Changing a nanobody's side chains against IF-1

The target was translation initiation factor IF-1 from Limisphaerales: MPGRGQWTVDAEVIACLAPGVYRARLANGHELVAFVRGRARMNAPAWQPGDHVQVVLSAYDLSSGQIVWNQESKAL

The starting nanobody, numbered sequentially along its chain: QVQLQESGGGLVQPGGSLRLSCAASGDISSILLMGWYRQSPGKQRELVATIYNDGNTNHVYSVKGRFTISRENAKNAWYLQMNSLKPEDTGVYYCHALDRDIDHSWGQGTQVTVSS

The predicted pose of the binder on its target:
């Protein structure tokens, strides 16, 4: 669960490892696993290599981070 | 859930070689990547190498050209071939897996000691 001491960074999608789970790379060259948490995968876009995503990182785990994106209202 | 068991550690002279093995059991089809980490005396655990389920590998600078991570699909086993070993490579080596649910699994570790 995200908490205090987290920050959001831009990451480039390099490859899809599984539905909602991507190998991604930060501007400084650091690679990590960018993921959509299980339940949210149903509404998530299918990002392609070269796409950019916003990823929440914490000091406790720099090897992976949760993707955040603007979700449309379900009424749409 | 996966269970991981390392083997292949030991005492070796500088310049020597070791091959670490990691056997995986459980829900192996869910594994997205495997990695090797090490912890040297007095230091934090650090990543050494990663192999992804698409076959791509990544090695940290200090071991590039000397260590090679690989996978043997028929045996559900992963390896770290360590060549040209140096005293600074001494530490406990851990096998690591990340699955599709973003659950981390760790082995218990295997000791590698590089000394005359």

All structures and binding outcomes here were computed, not measured.

The first step, L32F, gave a variant whose predicted interaction lost strength against the starting design. The binder's L32, in CDR1, had rested on the target's nonpolar L17, A18 and V21. Phenylalanine could not be placed reliably, perhaps because a rigid ring fitted this patch less well, and the start remained the running best.

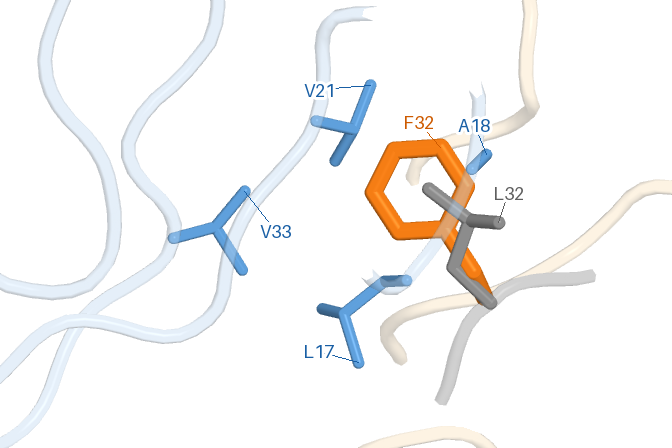
L32F near target L17, A18 and V21, with the old side chain gray, the new one orange and target residues blue. These views use one predicted model apiece and draw its polar contacts as dashes; the text goes by what most predictions agree on, which may be fewer bonds.

When L32H and L33V were introduced together, predicted binding declined. Binder L33 had only grazed target V33, while histidine put a polar ring where leucine had met the nonpolar patch. The binding geometry became uncertain, and neither swap could be blamed alone.

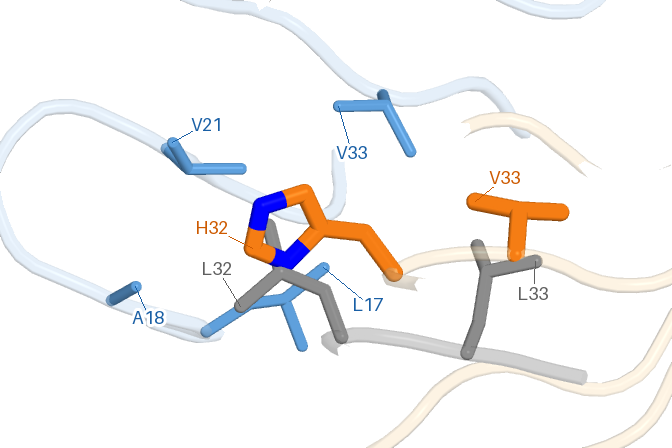
L32H and L33V beside target L17, A18, V21 and V33.

Next, D54V with I102V pushed modelled binding downward. In CDR2, D54 had formed a salt bridge with target R23; in CDR3, I102 had touched target V21 and F35. The valines removed a charge and shortened a hydrophobic side chain, and either might explain why no dependable complex emerged.

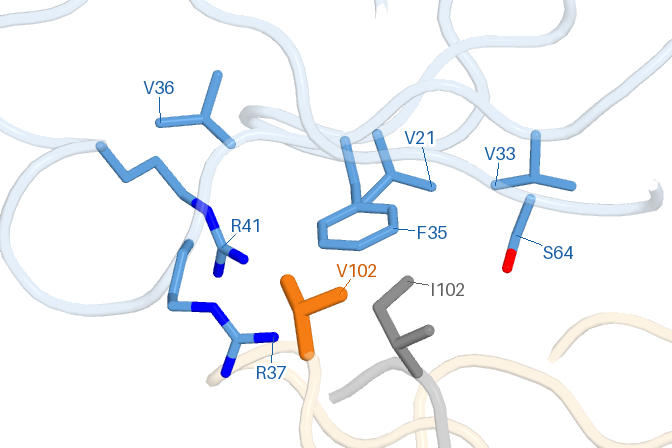
I102V with target V21, F35 and surrounding residues.

With L98W, the complex was expected to form less readily. This CDR3 leucine had leaned on target V33. Tryptophan left the pose unresolved, possibly because the site had too little room for it.

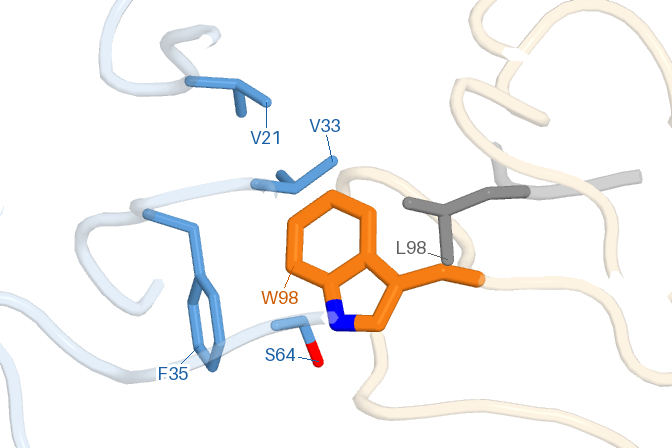
L98W near target V33, F35 and S64.

Predicted affinity for the D54L variant went down, and its placement was unreliable. Leucine could not pair with the positive charge of target R23. Made alone, this swap suggested that the aspartate's salt bridge mattered.

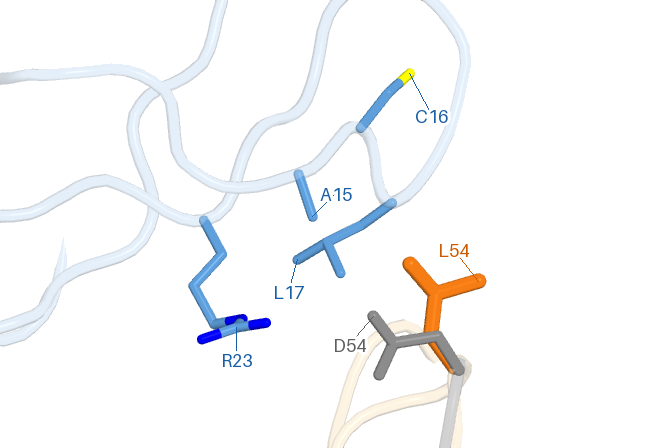
D54L laid onto the earlier design's pose, near target L17 and R23.

Against the target, Y52F made for a better predicted binder. The CDR2 tyrosine had contacted target L17 and R23; phenylalanine, in a shifted pose, met target R23, E31, L32 and V33. Shedding the hydroxyl may have let the ring settle against nonpolar surface. Binder L32 and L33 also closed on target V33 and binder D54 reached target L17, while I102 left target V21. This became the running best.

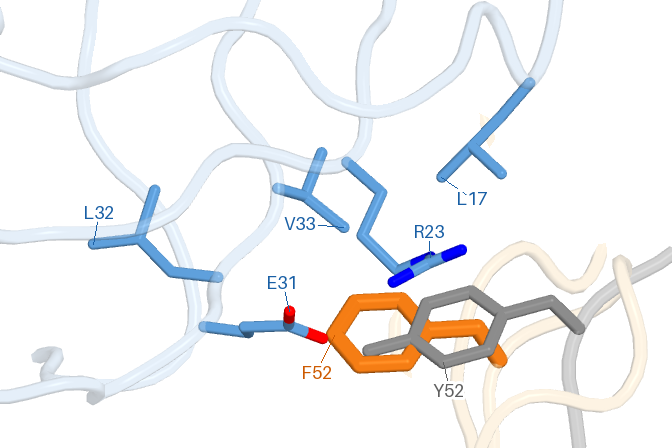
Y52F among target L17, R23, E31, L32 and V33.

The variant carrying L33Q and R100G gained predicted strength over the running best. Glutamine kept contact with target V33 and added hydrogen bonds, impossible for leucine's side chain, to the side chain and backbone of target S63. In CDR3, glycine retained arginine's backbone hydrogen bond with target R41. The binder's framework Y37 gained hydrogen bonds to target D61 and S63, its H104 lost one to D61, and its L32 traded target V33 for A18. Both swaps were kept, their contributions unseparated.

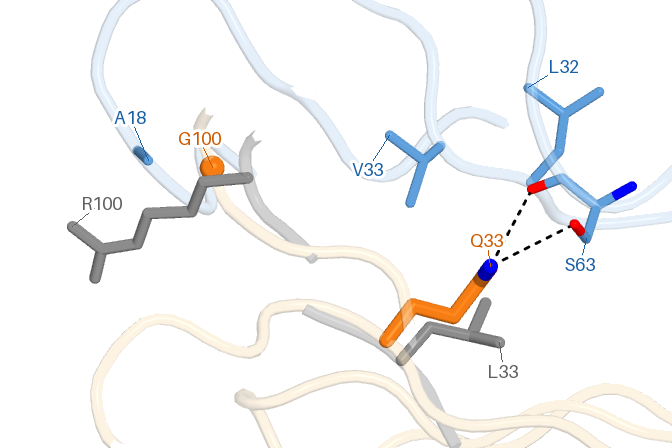
L33Q and R100G, with target A18, V33 and S63 drawn.

When I102W was introduced, modelled binding declined sharply. Tryptophan lay against target F35 just as isoleucine had, though binder L32 lost touch with target A18. These contacts hardly explained so large a drop; the bulky ring may have been awkward to accommodate.

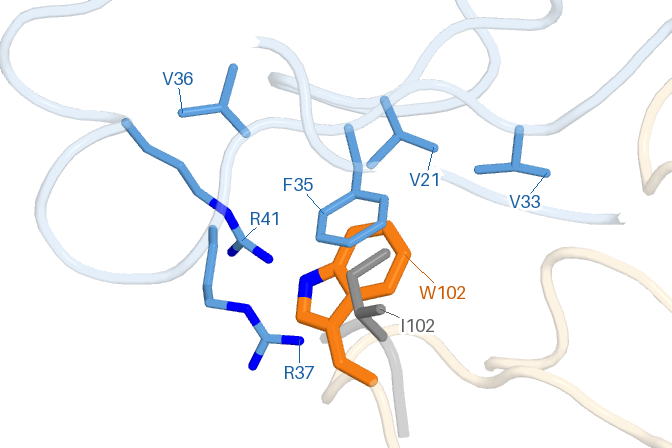
I102W beside target F35 and its neighbours.

Together, N58D and H104N pushed predicted binding far downward, leaving no trustworthy pose. N58, in CDR2, had hydrogen-bonded to target H30 and the backbone of E31, and lain against E31. Aspartate removed a hydrogen-bond donor and brought negative charge near that glutamate. H104, in CDR3, had only brushed target D61 and S64, making N58D the likelier, though unproven, cause.

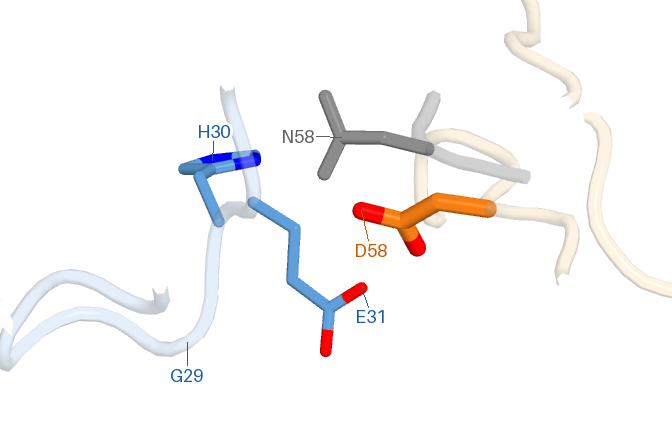
N58D near target G29, H30 and E31.

With L98A, the complex was expected to form much less readily, and its arrangement was uncertain. Alanine was probably too short to cover target V33 as leucine had. Since tryptophan had also fared worse, the position seemed to need a medium-sized hydrophobic group.

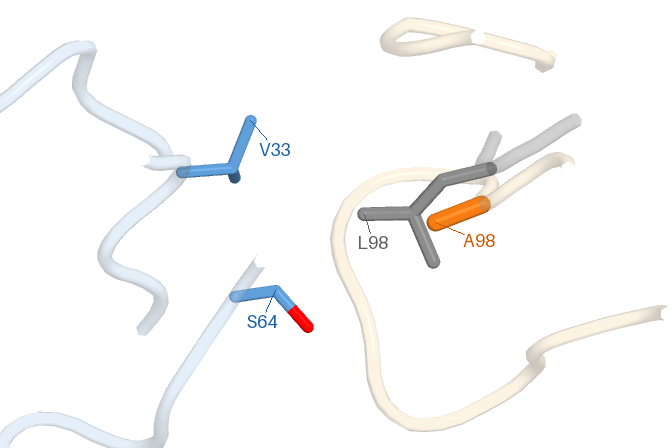
L98A near target V33 and S64.

Predicted affinity for the Q33N and F52Y variant went down steeply, with no credible docking. Asparagine, one carbon shorter than glutamine, may have fallen short of target S63. Tyrosine restored the hydroxyl whose removal had helped beside target R23, E31, L32 and V33. Either could have contributed.

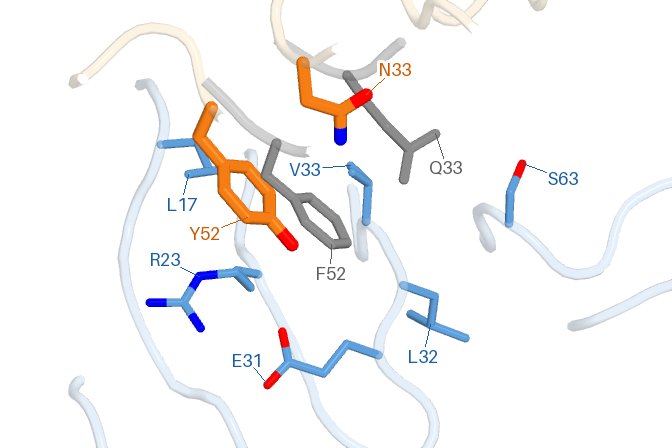
F52Y and Q33N with target R23, E31, V33 and S63.

Against the target, H104Q made for a better predicted binder and became the running best. Histidine had skimmed target D61 and S64, and glutamine skimmed only D61. A flexible amide might suit that polar spot, but the contacts did not explain the gain.

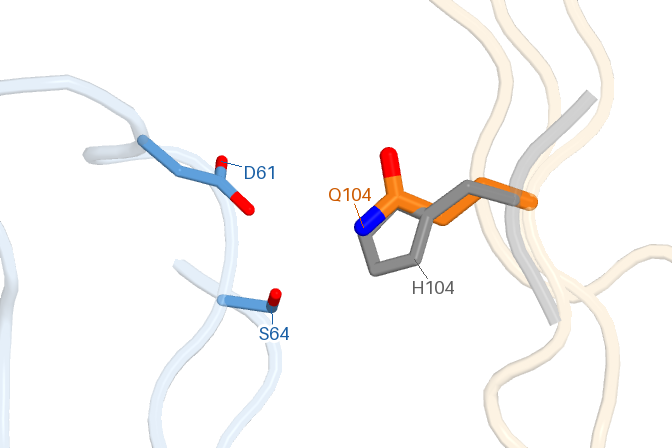
H104Q beside target D61 and S64.

The variant with D54T and N58E lost much predicted strength against the running best and could not be positioned with confidence. Threonine gave up the charge that paired with target R23, while glutamate replaced the amide bonded to target H30 and E31 with a longer, potentially repelled acid. Both were plausible causes.

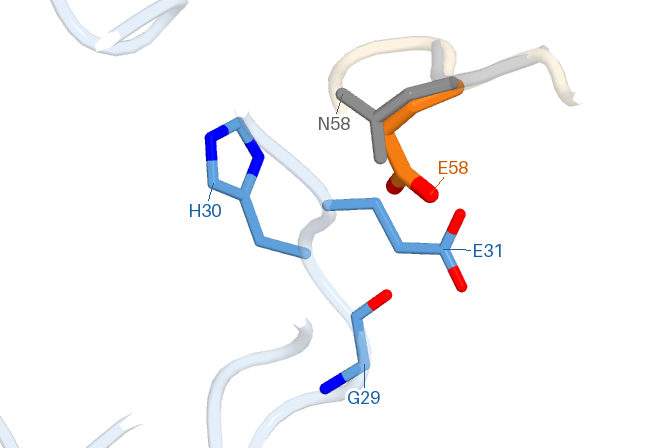
N58E laid onto the earlier design's pose, near target H30 and E31.

When F52L and N53D were introduced, computed binding declined greatly and the pose became doubtful. Leucine lacked the broad ring that had spanned target R23, E31, L32 and V33. Its CDR2 neighbour N53 had lightly touched the nonpolar target L17, where a charge might be unwelcome. The two effects could not be separated.

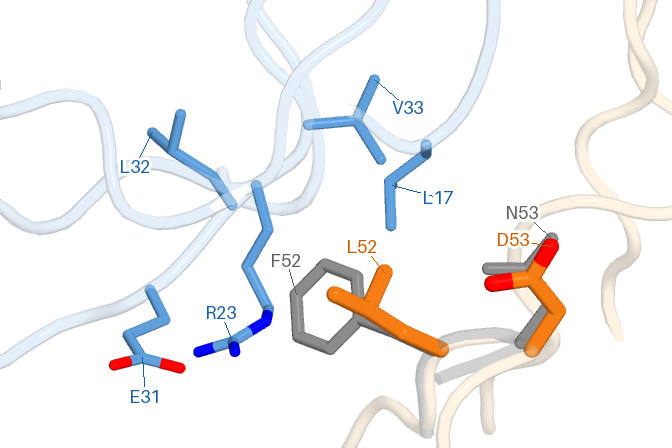
F52L and N53D laid onto the earlier design's pose, near target L17, R23 and V33.

In combination, N56H and N58R pushed predicted binding far downward, without a convincing pose. N56, in CDR2, had rested against target R23. Arginine at 58 might have been expected to attract target E31, but every pair replacing N58 had fared badly, whatever the charge. Its compact amide may have mattered more, although the histidine could also have been responsible.

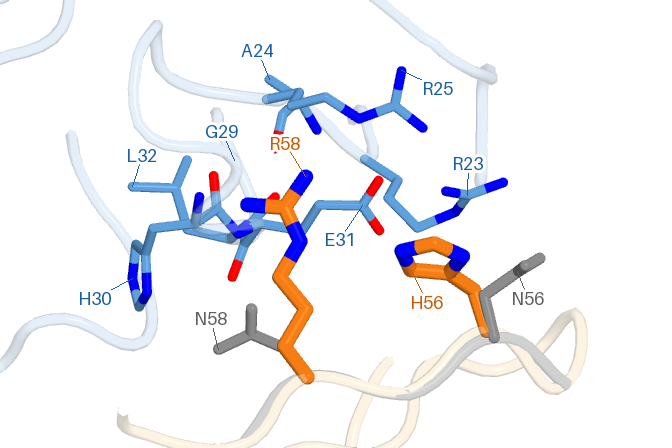
N58R and N56H laid onto the earlier design's pose, near target R23, H30 and E31.

With H96N and G100L, the complex was expected to form more readily. In CDR3, H96 had just reached target S63, whereas asparagine made no lasting contact. Leucine at 100 preserved the backbone hydrogen bond to target R41. Binder Y37 drew against target D61, but binder L32 lost target A18, and Q33 lost its bond to the backbone of target S63. The contacts gave no clear reason for the gain, and both swaps were kept.

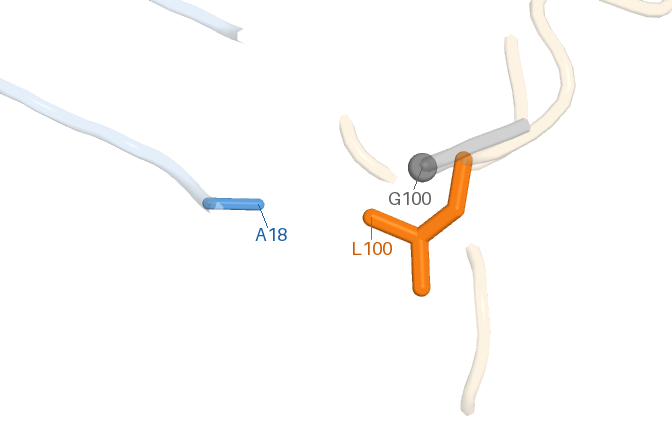
G100L, with target A18 drawn.

That design was the best overall, predicted to bind far better than the start through a confidently modelled interface. It carried L33Q, Y52F, H96N, R100L and H104Q: QVQLQESGGGLVQPGGSLRLSCAASGDISSILQMGWYRQSPGKQRELVATIFNDGNTNHVYSVKGRFTISRENAKNAWYLQMNSLKPEDTGVYYCNALDLDIDQSWGQGTQVTVSS

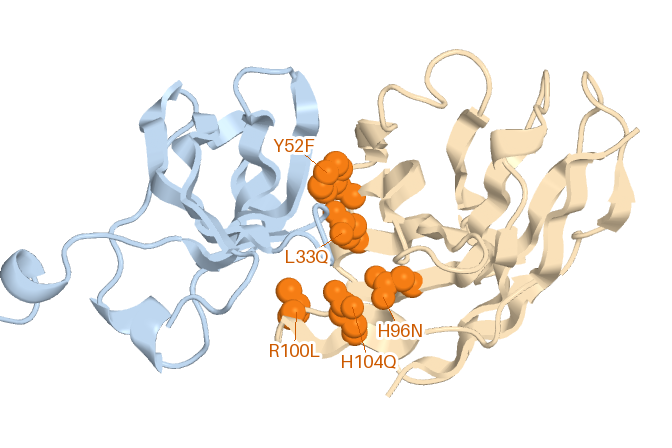
The final complex, with the target pale blue, the binder pale orange and side chains differing from the start as orange spheres.

The predictions favored a hydrophobic centre with well-matched polar partners around it. On the binder, that meant phenylalanine at 52 across target R23, E31 and V33, leucine at 98 on V33, leucine at 32 on V21 and isoleucine at 102 on F35. They also favored aspartate at 54 for target R23 and glutamine at 104, which in the final model hydrogen-bonded to target D61. Evidence from paired swaps alone supported asparagine at 58 for target H30 and E31, and glutamine at 33 for target S63. The binder's framework Y37, Q44 and L47, never varied, met the target's Y60 to S63 loop, while position 100 bonded through its backbone and accepted very different side chains. The changes to avoid, by these predictions, were rings at 32, tryptophan at 98 or 102, alanine at 98, loss of the acid at 54 and, less certainly, either charge at 58.